The starting design is a 123-residue nanobody that sits against a CHRD domain-containing protein from Acetobacteraceae, reaching it with all three CDR loops. Every structure and binding effect described here is computed, and none has been measured.

Target sequence: MPLSGAQQVPPLQIPGGGTAKLTYDPSTRVVTWSITYSGLSSPVTMAHFHGPVPEGKNAPVVLWLTKRNELGPSPITGRATLTPAQAEQFTKGLWYVNVHTQDNPAGEIRGQVVWPKA

Starting nanobody: QVQLVESGGGLVQAGGSLRLSCAASGSIDFIILMGWYRQAPGKERELVAAIVFNGYPKYADSVKGRFTISRDNAKNTVYLQMNSLKPEDTAVYYCNFWIFLRVEGGEILEQYWGKGTPVTVSS

In silico complex, binder last:
Amino acid sequence: MPLSGAQQVPPLQIPGGGTAKLTYDPSTRVVTWSITYSGLSSPVTMAHFHGPVPEGKNAPVVLWLTKRNELGPSPITGRATLTPAQAEQFTKGLWYVNVHTQDNPAGEIRGQVVWPKA
Amino acid sequence: QVQLVESGGGLVQAGGSLRLSCAASGSIDFIILMGWYRQAPGKERELVAAIVFNGYPKYADSVKGRFTISRDNAKNTVYLQMNSLKPEDTAVYYCNFWIFLRVEGGEILEQYWGKGTPVTVSS
């Protein structure tokens, strides 16, 4: 799934971008992620899932994709087991990925989680 | 409620030094970024220095080698050591923190500013 400044709320006009590669196993509720990016304004500070909201709205952090004590080079990778409530939101497309940078602490590139079976 | 309290500004002769500090009080989960901005009369507010929770500091080109930013995470405090001060450094200096707050449903990231501390560098 693409990550871009245009998907921020409000939108950012920036040259950088990225991609979030997600996997999800509904039998275990395990999500994995691999996030790559390039051309960002400044070093990445953190990345998260946020939700629950549809596209075009901002929401609180629901899951950290980075460790609180790490600045993240590309790629950002990890895994987590979702609670049943998280899994419901996640599979309904109510979460988004947000990548924060030093110059854009509220977020620089963003993408809504979408399922490929549409 | 979060409040930022600045101290350490004042009048100093060119070539002198000042140390600014800014402490956050209130219910704070995690401070991502601590920074100092300045604004001279008739000019836009500009970044002076910033430091992320576990990263290297960033400085404006005009202050590199003269100013040093540091943070004390246990005290929720940022410092700016300003050496070799020039009249061009005269401005109101503002601290700026980006802070996670716990809310219903998760964590939110909020920006906070201090009230500003004037620094005057005389020739």

Numbering is sequential along each chain and follows no antibody scheme. In the binder's CDR1, I32 rests on target M46. In CDR2, V52 meets target Q102, F53 lies along the target's R68–E70 loop, N54 hydrogen-bonds to that loop's backbone at N69, and K58 forms a salt bridge with target D103. In CDR3, W98 covers target P105 and A106, F100 contacts target M46, V61 and W64, V103 and I108 lean on target P60, and E107 makes polar contacts with target V61, W64 and R68.

Is F53H a neutral change as far as binding goes? Yes, it is predicted to be about neutral. The phenylalanine lies against target R68, N69 and E70, whereas histidine touches T45 and N69 and hydrogen-bonds to the R68 backbone. The new polar contact may balance the altered packing. The edit is not carried forward.

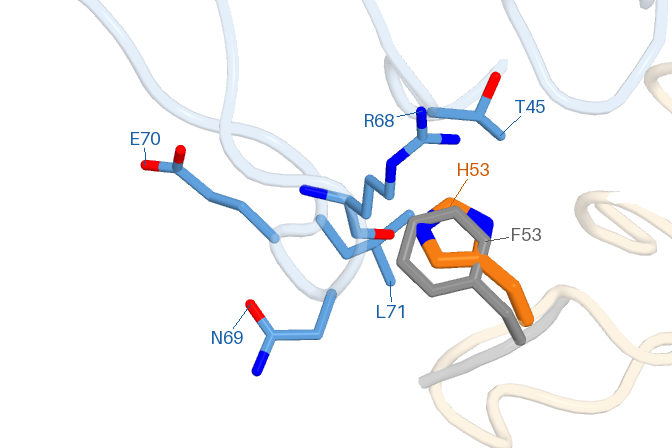
F53H beside target T45, R68, N69 and E70, with the old side chain gray, the new one orange and target residues blue. Dashes in these pictures mark polar contacts in a single prediction; the discussion ignores those that don't recur across predictions.

L109N: keep or toss, binding-wise? Toss; predicted binding worsens. The leucine only grazes target M46, H100, P105 and A106, and the mutant has no reliably modelled position on the target, so the contacts leave the loss unexplained.

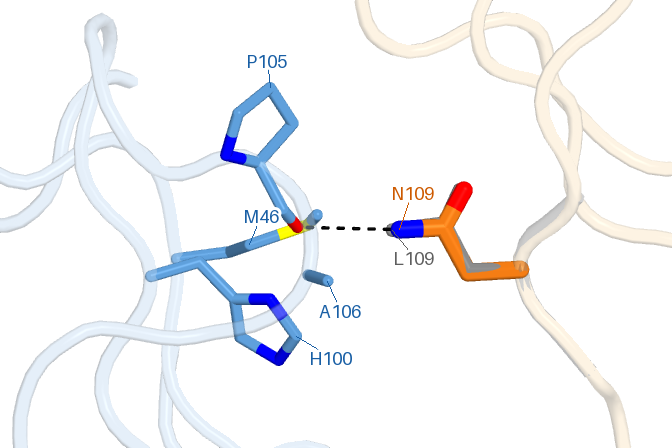
L109N with target M46, H100, P105 and A106.

Is complex formation with the target favoured or disfavoured by F30W? Neither; it is predicted to stay about the same. In CDR1, phenylalanine just brushes target R68, while the larger tryptophan settles against W64, R68 and N69. Covering more surface brings no evident benefit here, and the binder keeps F30.

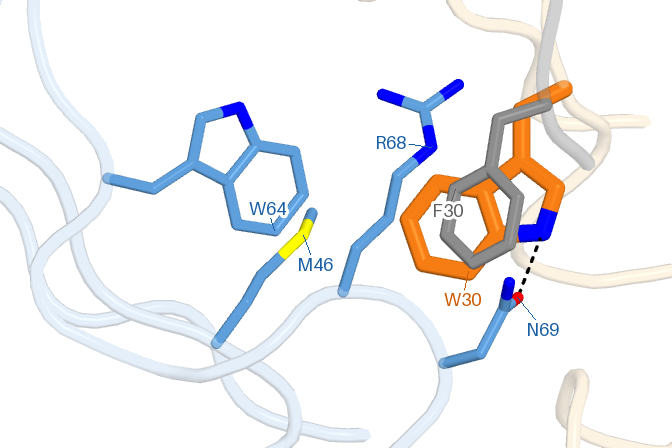
F30W with target M46, W64, R68 and N69.

Does binding to the target get worse or better with the F100L mutant? Better, the prediction says. Phenylalanine spans target M46, V61 and W64, and leucine retains only W64. Elsewhere, however, binder L109 now reaches target M46 and P105, and binder F53 reaches target T45. A smaller hydrophobic side chain on these strands may let its neighbours settle closer. This mutant becomes the best design so far.

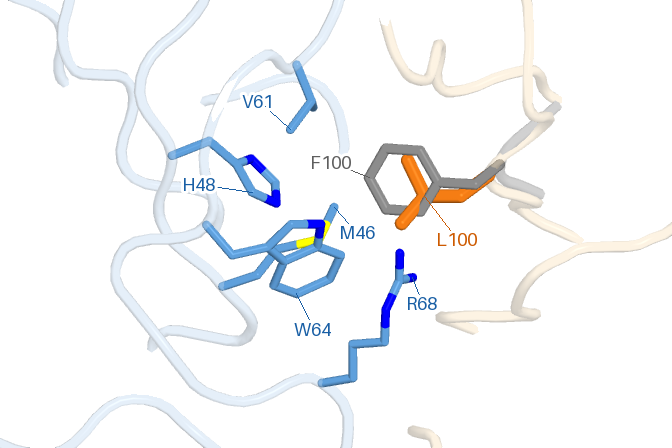
F100L with target M46, V61 and W64.

How does adding N54Q compare with the best design so far? It is predicted to outperform it. With F100L in place, the asparagine rests on target L71. Glutamine instead lies against target N69 and hydrogen-bonds to its backbone. Its extra methylene plausibly gives the same amide group the reach this loop requires. Binder I32 also picks up target T45, while binder L109 leaves target P105. N54Q is carried forward with F100L.

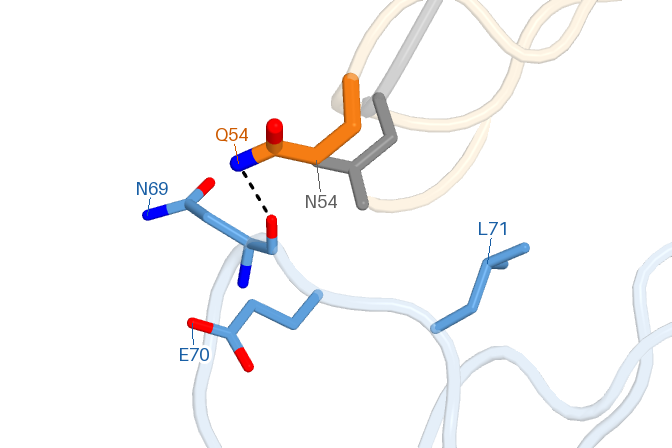
N54Q with target N69, E70 and L71.

Does E107R make the nanobody bind the target better? No, it is predicted to bind far worse. The glutamate pairs backbone to backbone with target V61, rests against that residue, hydrogen-bonds to W64 and forms a salt bridge with R68. The mutant cannot be placed with confidence. Arginine would bring a positive charge toward target R68 and remove the hydrogen-bond acceptor for W64, which probably breaks this network. E107 stays.

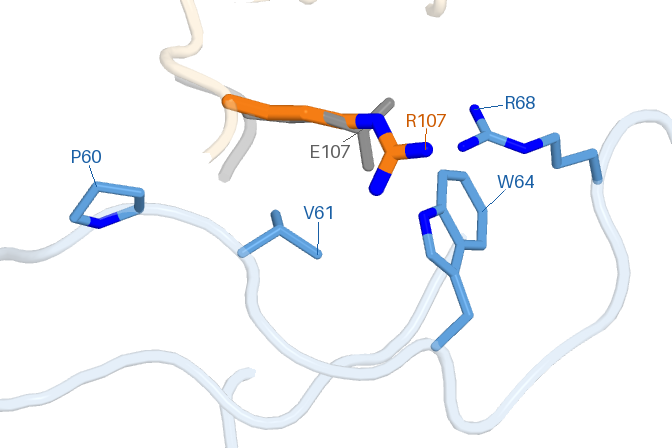
E107R laid onto the earlier design's pose, with target P60, V61, W64 and R68.

Is F53H neutral for binding now that F100L/N54Q is in place? No, it is predicted to be detrimental. Here the phenylalanine spreads over target T45, N69, E70 and L71. Histidine retains only N69 and makes no hydrogen bond, so it seems to give up packing without the compensation it found in the starting design. The edit is dropped.

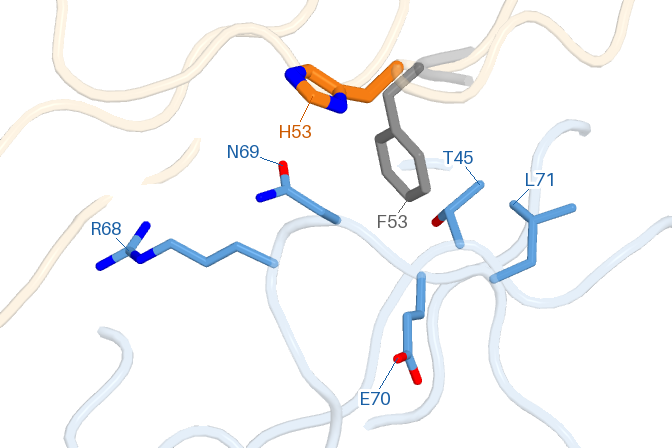
F53H with target T45, N69, E70 and L71.

Y56R: keep or toss? Toss; binding is expected to weaken. The CDR2 tyrosine rests on target L71, whereas arginine finds no lasting contact with the target. An aromatic ring is probably a better partner for that leucine than a flexible, charged chain. Binder F53 gains contact with target R68, but this evidently does not compensate.

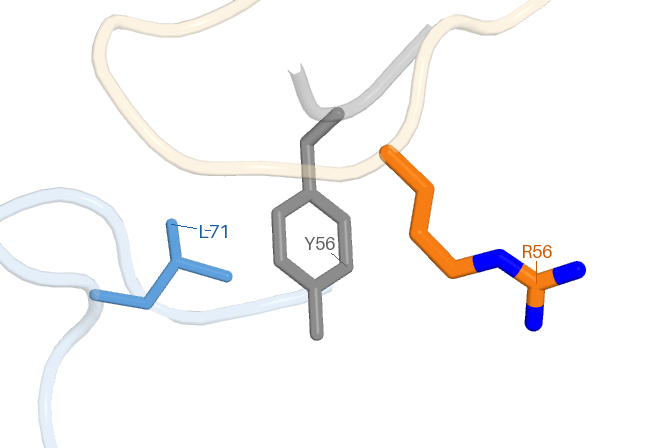
Y56R with target L71.

Is complex formation favoured or disfavoured by F53Q/E107F/I108M? Strongly disfavoured, according to the prediction. Beforehand, binder F53 covers target T45 and N69–L71, binder E107 holds target V61, W64 and R68, and binder I108 sits on target P60. Afterwards there is no dependable bound arrangement to inspect. Losing the glutamate is a reasonable suspect, given E107R, but the three edits cannot be separated. None is kept.

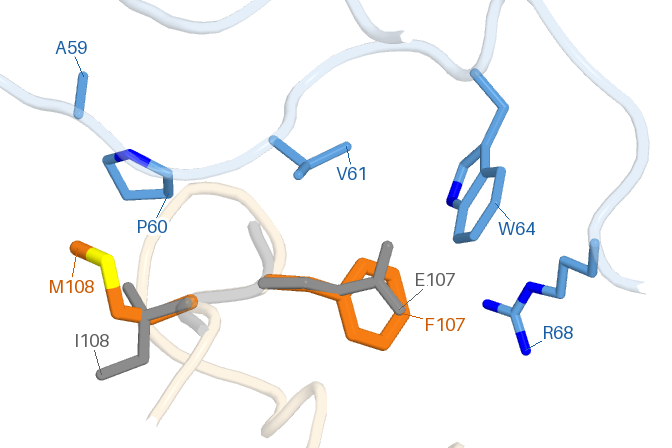
E107F/I108M with target P60, V61, W64 and R68.

Can you tell whether binding gets worse or better with F53M? Worse, as modelled. Of the phenylalanine's contacts with target T45, N69, E70 and L71, methionine preserves only T45. Being hydrophobic appears insufficient here, perhaps because a slim, flexible chain covers the loop less well than a flat ring. The best design so far is unchanged.

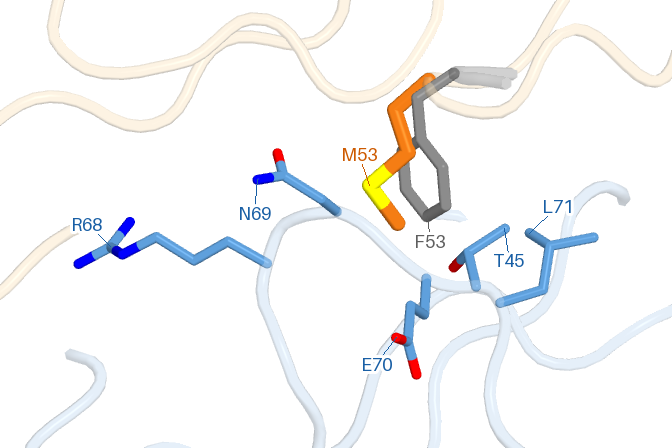
F53M with target T45, N69, E70 and L71.

How does L109N fare when added to the F100L/N54Q design? It is predicted to underperform that design. The leucine now rests on target M46, and asparagine trades this for a hydrogen bond to the backbone of target P105. Meanwhile binder I32 loses target T45, and binder Q54 loses both its packing and its hydrogen bond at target N69. The new bond seems too little to cover these losses, and the edit is set aside.

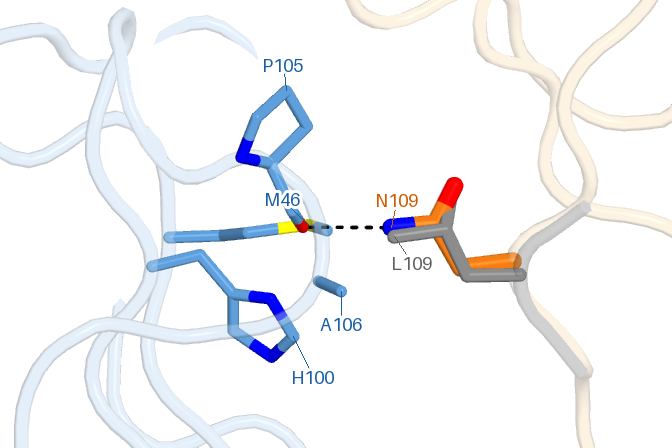
L109N with target M46, H100, P105 and A106.

Does E107W improve binding to the target? No, predicted binding is far worse, and the mutant is discarded. No trustworthy pose emerges to replace the glutamate's contacts with target V61, W64 and R68. Tryptophan is bulky and uncharged, so this result suggests that charge repulsion is not needed to upset the site: losing the compact carboxylate may be enough.

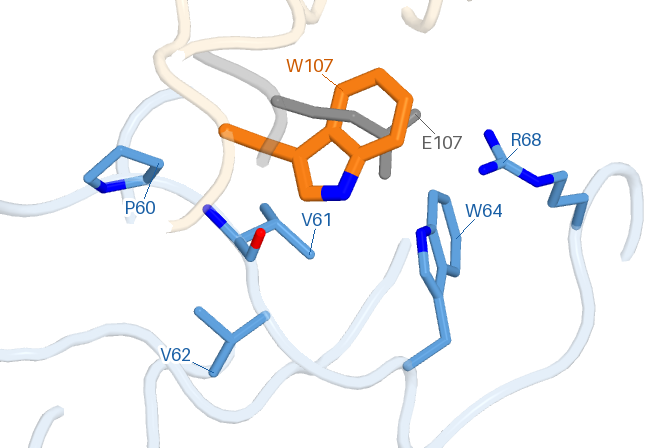
E107W laid onto the earlier design's pose, with target V61, W64 and R68.

Is L33K/P57I/L109N a neutral change for binding? No, it is predicted to be beneficial. In CDR1, L33 rests on target P105, whereas K33 hydrogen-bonds to the backbone of target Q102. Binder position 57 hardly meets Q102 as either proline or isoleucine. Binder N109 again exchanges packing on target M46 for a bond to the P105 backbone.

CDR2 shifts as well. Binder Q54 gives up its bond to the target N69 backbone for one to the T45 backbone, and also lies against T45. Binder F53 gains target R68 and loses N69, and binder I32 loses target T45. Since L109N alone is unfavourable, its companions may either accommodate it or outweigh its cost, and no single edit can take the credit. All three join the best design so far.

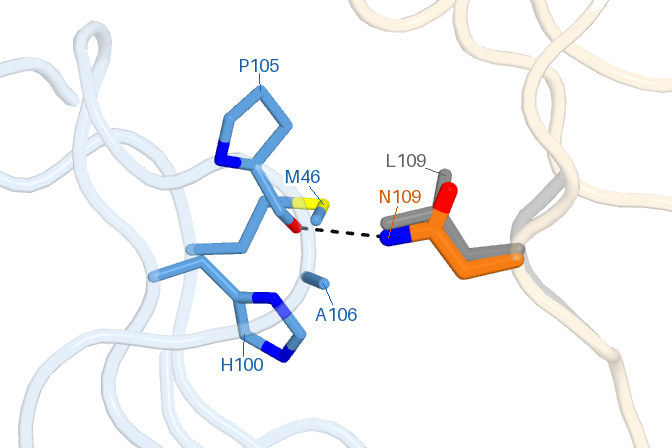
The L109N edit with target M46, H100, P105 and A106.

G106T: keep or toss, as far as binding goes? Toss; computed binding declines. This CDR3 glycine skims target P60 and V61, and threonine skims only P60. Such faint contacts explain little. Glycine permits backbone angles that a branched residue resists, so the cost may lie in the shape of the loop beside binder E107.

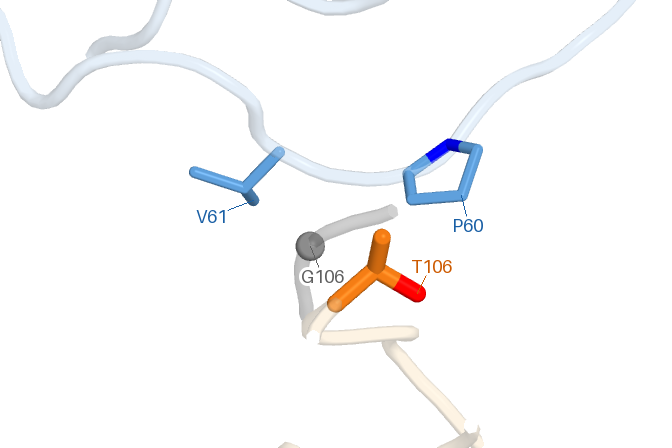
G106T with target P60 and V61.

Does G106A favour or disfavour formation of the complex? It is predicted to disfavour it. Alanine makes real contact with target P60, where glycine only passes close to P60 and V61, but binder R102 now sits near the similarly positive target R68. That repulsion may contribute. With threonine and alanine both unfavourable, the loop probably depends on glycine's small size or flexibility, and G106 is retained.

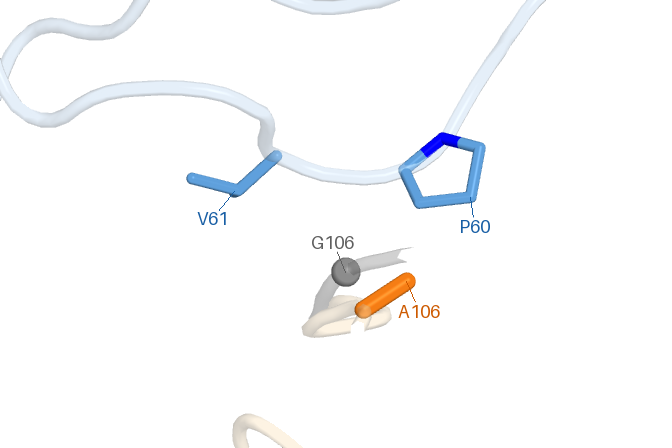
G106A with target P60 and V61.

Does binding get worse or better with the G105K mutant? Most likely neither, by the prediction. Glycine lies at the fringe of target G51, P60, V61 and V62, and lysine remains at the fringe of the latter three. Binder R102 again approaches target R68, this time without a clear penalty, so that approach alone may not explain G106A. The edit is not adopted.

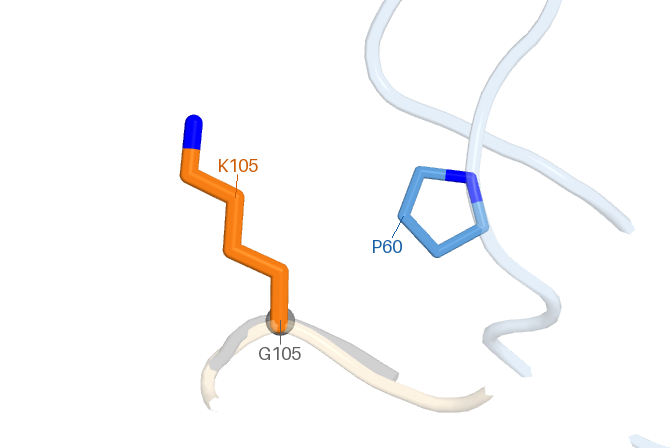
G105K with target P60.

How does F53H compare with the best design so far, which now includes L33K/P57I/L109N? It is expected to outperform it. In this setting phenylalanine rests only on target R68, and histidine replaces that contact with a hydrogen bond to target N69. The edit is kept. Its three outcomes suggest a consistent trade: histidine loses when it gives up broad packing without a bond, breaks even when a bond offsets the change, and wins when it makes a bond with little packing to lose.

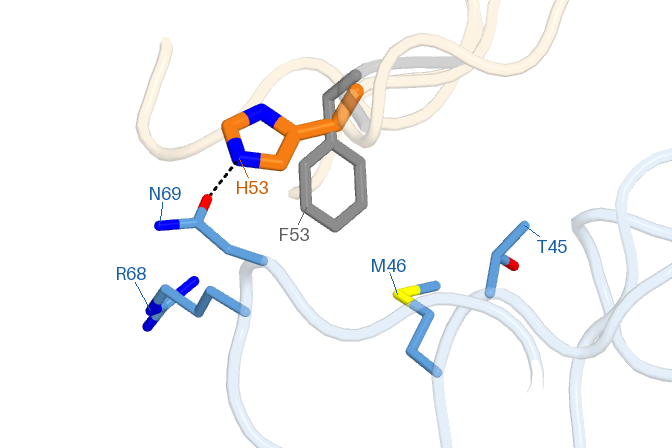
F53H with target T45, M46, R68 and N69.

Does L100W make the binder hold the target better? No, it is predicted to bind far worse. Leucine fits against target W64, while the tryptophan mutant has no convincing placement. Leucine is preferred to both phenylalanine and tryptophan here, which suggests that room against the target's strands is limited. L100 stays.

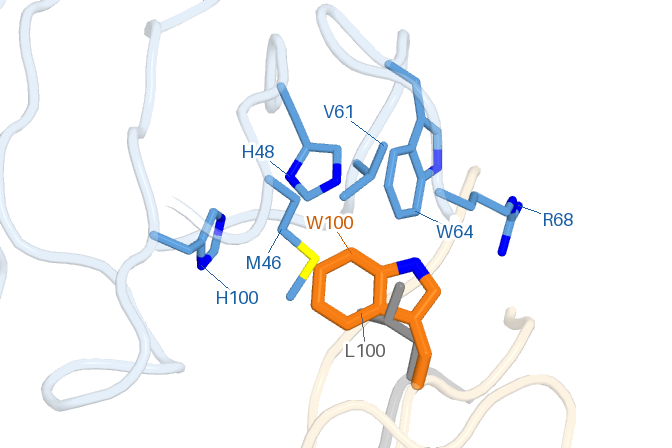
L100W with target M46, H48, V61 and W64.

The best design overall carries L33K/F53H/N54Q/P57I/F100L/L109N. It is predicted to bind far better than the starting nanobody, and its interface is modelled with confidence.

Final sequence: QVQLVESGGGLVQAGGSLRLSCAASGSIDFIIKMGWYRQAPGKERELVAAIVHQGYIKYADSVKGRFTISRDNAKNTVYLQMNSLKPEDTAVYYCNFWILLRVEGGEINEQYWGKGTPVTVSS

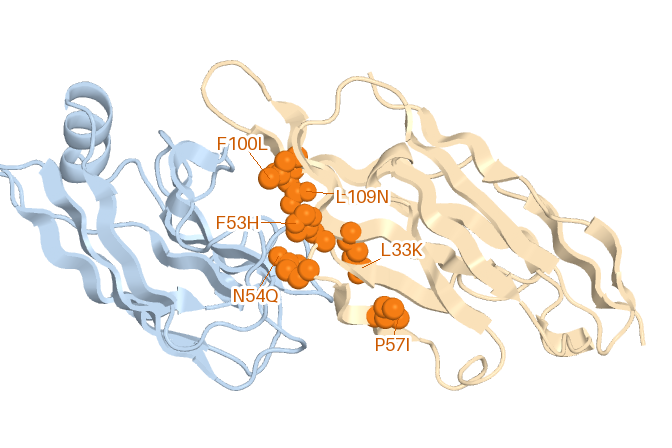
The whole final complex, with the target pale blue, the binder pale orange and side chains that differ from the start as orange spheres.

The predictions favour a binder whose CDR3 fits closely against the target's strands. That means glutamate at binder position 107 to engage target V61, W64 and R68, a modest hydrophobic residue such as leucine at 100 against target W64, and glycine at 106. In the final model, binder I108 on target P60 and binder W98 on target P105 and A106 add packing, though neither is tested alone.

Toward the target's loops, they favour glutamine at binder position 54, which in the final model bonds to the backbones of target T45, R68 and E70, and tyrosine at 56 against target L71. Position 53 suits a ring: phenylalanine where it can pack broadly, histidine where packing is sparse and a hydrogen bond is available. Binder K33 and N109 reach the backbones of target Q102 and P105, but are supported only as a set with I57. The salt bridge from binder K58 to target D103 is present in both the starting and final models.

Above all, the predictions argue against a positive or bulky aromatic residue at binder position 107 and tryptophan at 100. They also discourage adding a side chain at 106, arginine at 56, methionine at 53, and asparagine at 109 as a lone edit.